Substitutions in a nanobody designed against a Butyrivibrio crossotus FHA domain protein

The surface covered by the nanobody consisted mainly of β-strands and adjoining loops of the target, an FHA domain protein from Butyrivibrio crossotus. It combined tyrosine, isoleucine and leucine side chains with a cluster of glutamates. All structures and changes in binding described here were computed, not measured.

Target sequence: MDSESLNKRGYIEGIRGVYAGYIIELEQGEQLIIGSSGSEANLVIRSDNVSSMHCVITCNGIVGSYIVTDFSKEGTYLSDGTRLSYGNPAIVPANTIVYIGDIENAFKVR

Starting nanobody: DVQLQASGGGSVQAGGSLRLSCVASQNIFSKSSAGWYRQVPGSQRERVALIIAEYIRYAGSVEGRFTISRDNAKNSIYLQMNNLKPEDSAVYYCRALRETAYWGQGTQVTVSS

Residues are numbered sequentially along each chain, not by an antibody scheme. At the start, the binder's CDR1 hydrogen-bonded to target Tyr22 and Ile23, and CDR2 lay against a largely hydrophobic patch around Tyr19, Tyr22 and Ile24. Binder Tyr37, Arg47, Arg57 and Arg95 engaged the acidic cluster of Glu25, Glu27 and Glu30. Each round was built on, and compared with, the best design so far.

Round 1. Ile52Val, in CDR2, gave a large increase in predicted affinity and was carried forward. Valine kept the isoleucine's packing on target Tyr22 and Ile24. Binder Leu50 gained contact with target Glu25 and binder Glu54 a hydrogen bond to Tyr19, while binder Tyr55 left Leu43. The shorter side chain may have let the loop settle more closely.

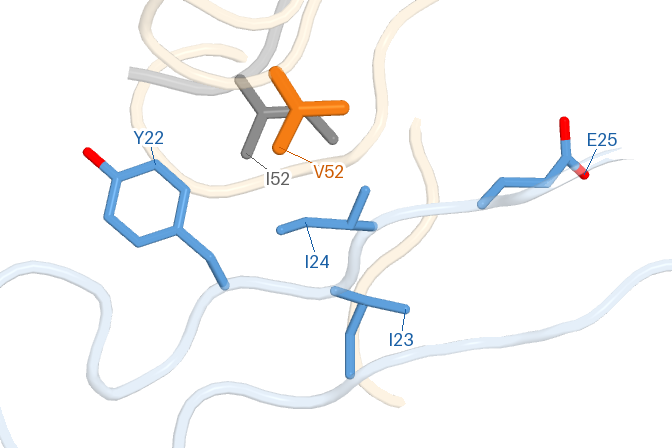
Ile52Val beside target Tyr22, Ile23, Ile24 and Glu25, with the old side chain gray, the new one orange and target residues blue. Each close-up shows one of several predicted models, with close polar atoms joined by dashes; some don't hold up in repeat predictions, and the text doesn't count them.

Round 2. Leu50Tyr in CDR2, together with Arg95Trp in CDR3, decreased predicted affinity sharply. Position 50 exchanged packing on target Glu25 for packing on Ile24 and a hydrogen bond to the Glu25 backbone. Trp95 lay against Glu25 but could not replace the arginine's salt bridge. Losing that charge pair was a plausible cost, although the two effects were not separated.

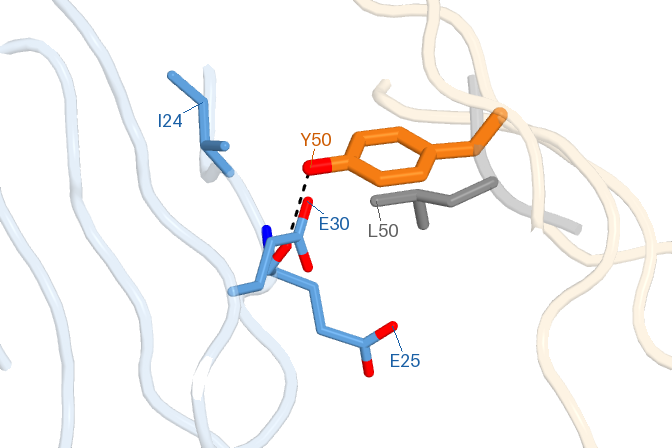
Leu50Tyr with target Ile24, Glu25 and Glu30.

Round 3. With Tyr55Val, in CDR2, predicted affinity decreased greatly. The tyrosine had spanned target Ile24, Leu26, Glu30, Leu32 and Asn42 and hydrogen-bonded to Glu30. Valine reached only Tyr19 and Leu43, and binder Val52 lost contact with Ile24. A small branched side chain probably could not fill the ring's place.

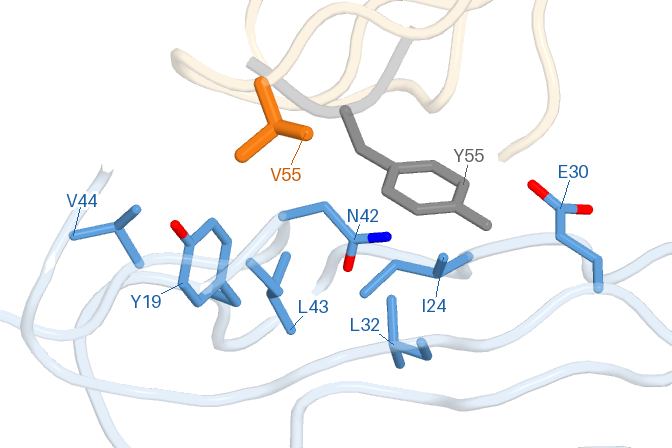
Tyr55Val with target Tyr19, Ile24, Glu30, Leu32, Asn42, Leu43 and Val44.

Round 4. Lys31Phe, in CDR1, decreased predicted affinity. The lysine had packed on target Tyr22, whereas phenylalanine only grazed Gly21 and Tyr22, so the added ring found no useful surface.

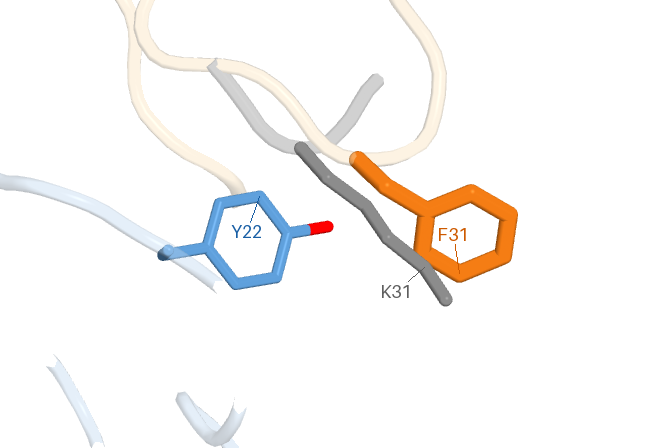
Lys31Phe with target Tyr22.

Round 5. Leu50Lys also brought a decrease in predicted affinity. In place of leucine's packing on target Glu25, lysine formed a salt bridge with Glu30 and a hydrogen bond to the Glu25 backbone. However, binder Ser30 lost its hydrogen bond to Tyr22, and binder Tyr37 and Arg47 lost theirs to Glu25. The new charge pair apparently did not repay the disruption.

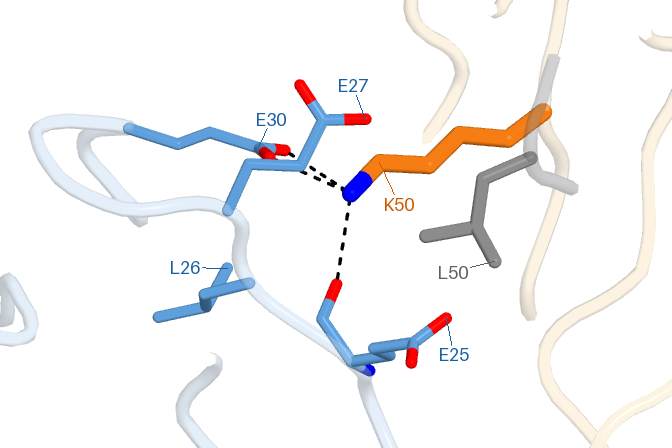
Lys50 in place of Leu50, with target Glu25, Leu26, Glu27 and Glu30.

Round 6. Lys31Thr, combined with Arg98Gly in CDR3, left predicted affinity about unchanged, and neither was kept. Threonine gave up the packing on target Tyr22 for glancing contact. Arg98 had only brushed target Ile23 and Arg110, so its side chain seemed to have had little to lose.

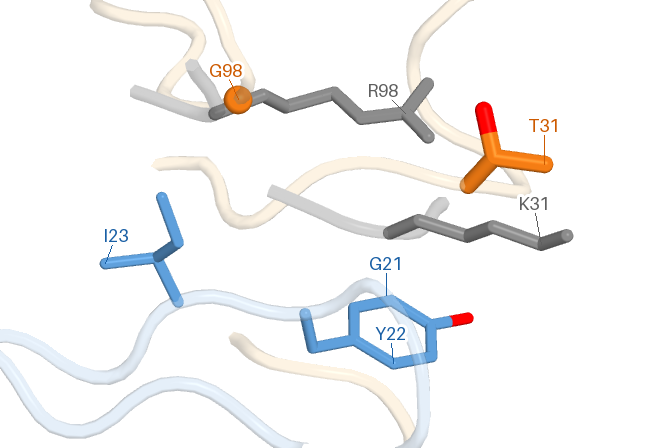
Lys31Thr and Arg98Gly with target Gly21, Tyr22 and Ile23.

Round 7. Ser33Gly in CDR1, paired with Tyr55Arg, caused a large decrease in predicted affinity. The variant could not be placed reliably on the target, so its contacts were unknown. It lacked both the serine hydroxyl that had bonded to the backbone of target Ile23 and Glu25 and the ring at position 55. Either loss could have contributed.

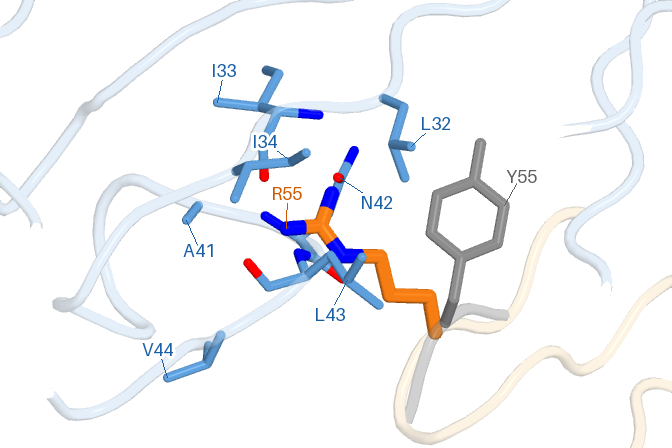
Tyr55Arg, laid onto the earlier design's pose, with target Leu32, Ile33, Ile34, Ala41, Asn42, Leu43 and Val44.

Round 8. Leu97Ile, in CDR3, made little difference to predicted affinity and was not retained. Isoleucine still packed on target Ile23 but no longer on Tyr11. New contacts from binder Val52 and Tyr55 to target Tyr19 may have offset that loss.

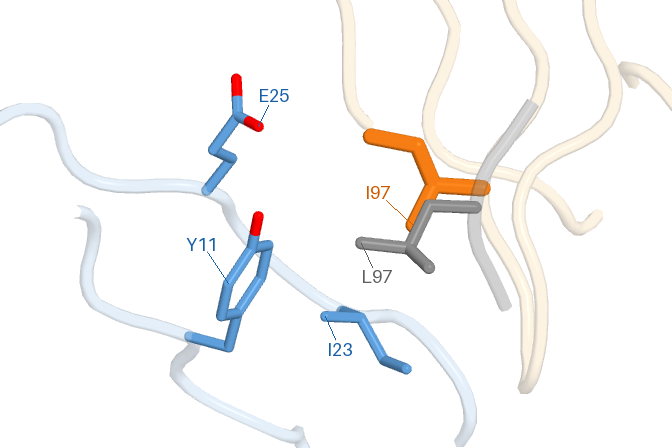
Leu97Ile with target Tyr11, Ile23 and Glu25.

Round 9. Predicted affinity decreased with Lys31Tyr. Like phenylalanine, tyrosine merely skimmed target Gly21 and Tyr22 instead of packing on Tyr22, and binder Leu97 lost contact with Ile23. The added hydroxyl evidently did not make a ring suit this position.

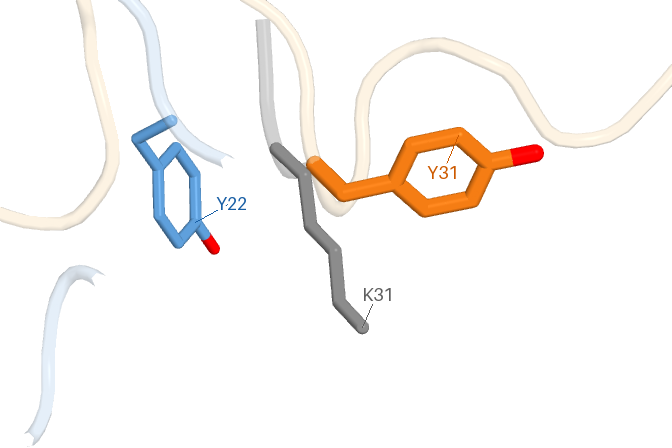
Lys31Tyr with target Tyr22.

Round 10. Tyr55Lys decreased predicted affinity substantially. The binder shifted on the target, and lysine touched Asn42 and bonded to the Gly38 backbone, abandoning the tyrosine's contacts with Ile24, Leu26, Glu30 and Leu32. Binder Arg47 also lost its salt bridge with Glu25. A flexible, charged chain appeared a poor match for this mostly hydrophobic site.

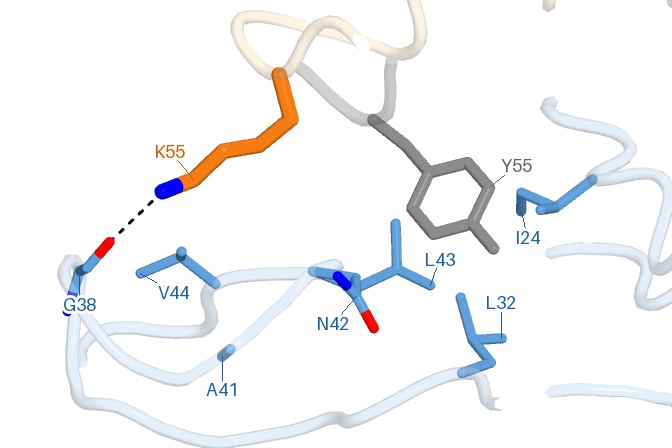
Tyr55Lys with target Ile24, Leu32, Gly38, Ala41, Asn42, Leu43 and Val44.

Round 11. Lys31Ile held predicted affinity roughly level and was not adopted. Isoleucine, too, made only marginal contact with target Gly21 and Tyr22. Losing the lysine's packing therefore could not alone explain the results for phenylalanine and tyrosine, whose bulk may have been the problem.

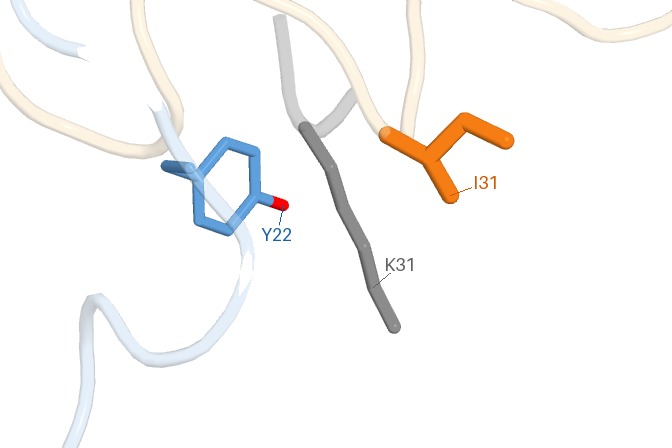
Lys31Ile with target Tyr22.

Round 12. A large decrease in predicted affinity followed Tyr55Phe with Arg95Tyr. No dependable binding position emerged. The pair removed the hydroxyl that had bonded to target Glu30 and the charge that had paired with Glu25. This suggested that polar contacts with the acidic cluster mattered, without showing which mattered more.

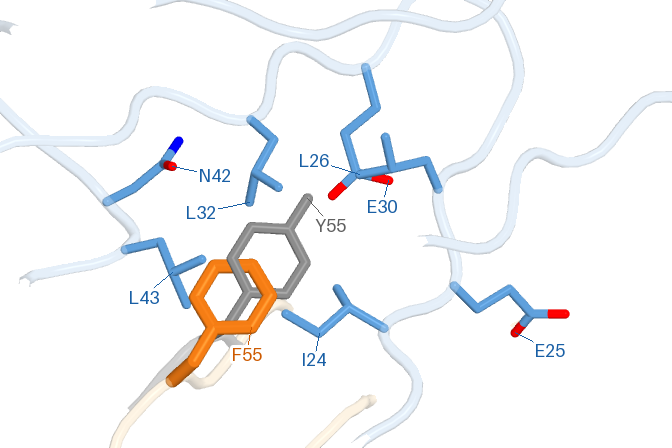
Tyr55Phe with target Ile24, Glu25, Leu26, Glu30, Leu32, Asn42 and Leu43.

Round 13. Ser33Asn markedly decreased predicted affinity. Serine had hydrogen-bonded to the backbone of both target Ile23 and Glu25. Asparagine kept the bond to Ile23 and packed on that residue, but lost the bond to Glu25. The space against this strand probably suited a small hydroxyl better than a longer amide.

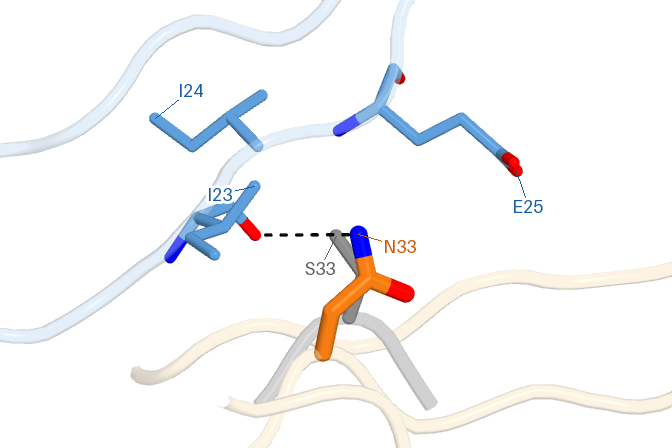
Ser33Asn with target Ile23, Ile24 and Glu25.

Round 14. Ser32Arg, in CDR1, produced a decrease in predicted affinity. Serine had only brushed target Ile23, and arginine made no lasting contact. Binder Arg57 gained a salt bridge with Glu30, and the contacts did not explain the decrease.

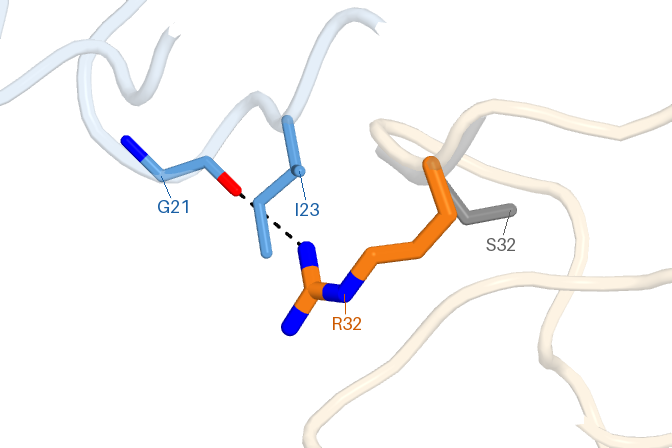
Ser32Arg with target Gly21 and Ile23.

Round 15. Ser32Phe increased predicted affinity and joined Val52 in the best design so far. Slight contact with target Ile23 became equally slight contact with Tyr22, so any benefit was probably indirect. Binder Val52 and Tyr55 gained packing on target Tyr19, and Tyr55 on Leu43, but the same gains had accompanied no improvement in round 8. The binder's Glu54 lost its hydrogen bond to Tyr19, as it had in most variants regardless of outcome.

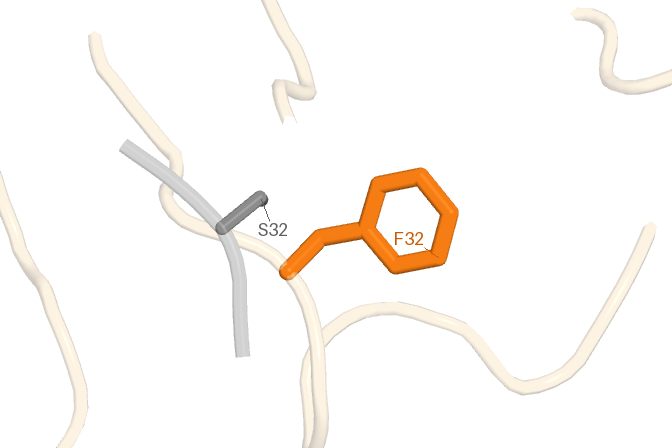
Ser32Phe, with no target residue close enough to be drawn.

Round 16. Predicted affinity increased with Ala53Leu, in CDR2, and Arg98Gly, and both were carried forward. Leucine kept alanine's packing on target Tyr19 and Tyr22 and extended it to Val18, while position 98 remained peripheral. Binder Tyr55 gained a backbone hydrogen bond to Tyr19, and framework Gln44 met target Glu4. Wider hydrophobic coverage was a plausible cause, but neither substitution was tested alone.

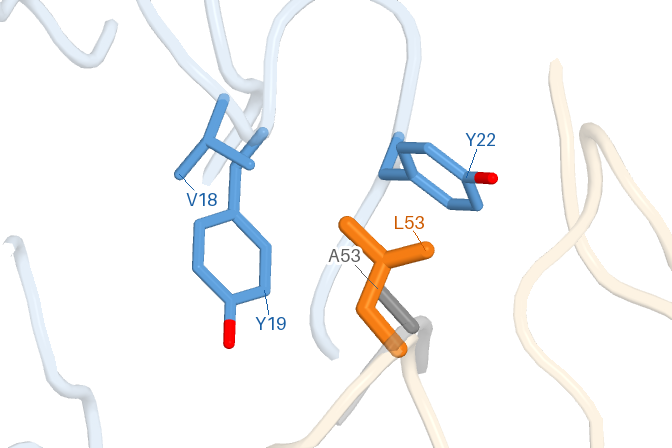
Ala53Leu with target Val18, Tyr19 and Tyr22.

Round 17. Phe32Leu left predicted affinity essentially the same and was not kept. Leucine grazed target Tyr22 as phenylalanine had, and binder Tyr55 lost its backbone hydrogen bond to Tyr19. Position 32 thus seemed to accept a sizeable hydrophobic side chain, aromatic or not.

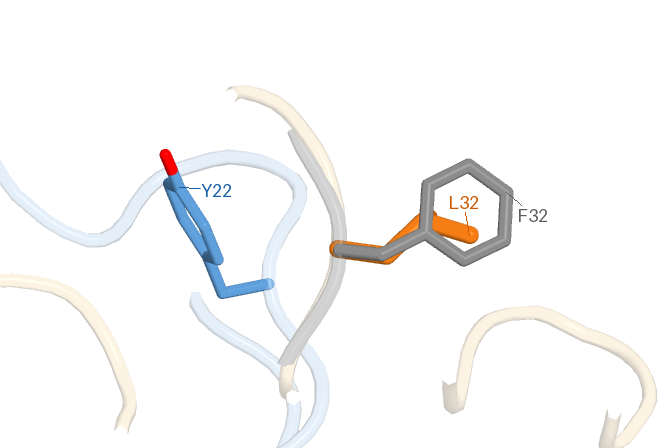
Phe32Leu with target Tyr22.

The best design overall was that of round 16, carrying Ser32Phe, Ile52Val, Ala53Leu and Arg98Gly. Its modelled interface was confident, and its predicted affinity was far above that of the starting nanobody.

Final nanobody: DVQLQASGGGSVQAGGSLRLSCVASQNIFSKFSAGWYRQVPGSQRERVALIVLEYIRYAGSVEGRFTISRDNAKNSIYLQMNNLKPEDSAVYYCRALGETAYWGQGTQVTVSS

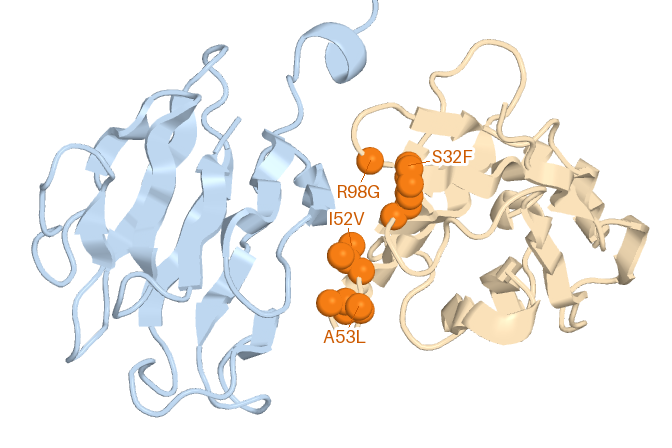
The final complex, with the target pale blue, the binder pale orange and the side chains that differ from the start as orange spheres.

The predictions favored a binder that covered the target's hydrophobic patch, from Val18, Tyr19 and Tyr22 to Ile24, Leu32 and Leu43, with CDR2. This meant a compact valine at binder position 52 and tyrosine at 55, where valine and lysine were far worse, and possibly the longer reach of leucine at 53. Against the target's strand backbone they favored the small hydroxyl of Ser33. The acidic cluster of Glu25, Glu27 and Glu30 was met by binder Tyr37, Arg47, Arg57 and Arg95, and both variants lacking Arg95 fared poorly, though each carried another substitution. At the margins, phenylalanine or leucine suited position 32, leucine or isoleucine suited 97, and 98 needed no side chain. The predictions argued against aromatic rings at 31, asparagine at 33, and added positive charge at 32 or 50, even where it formed a new salt bridge.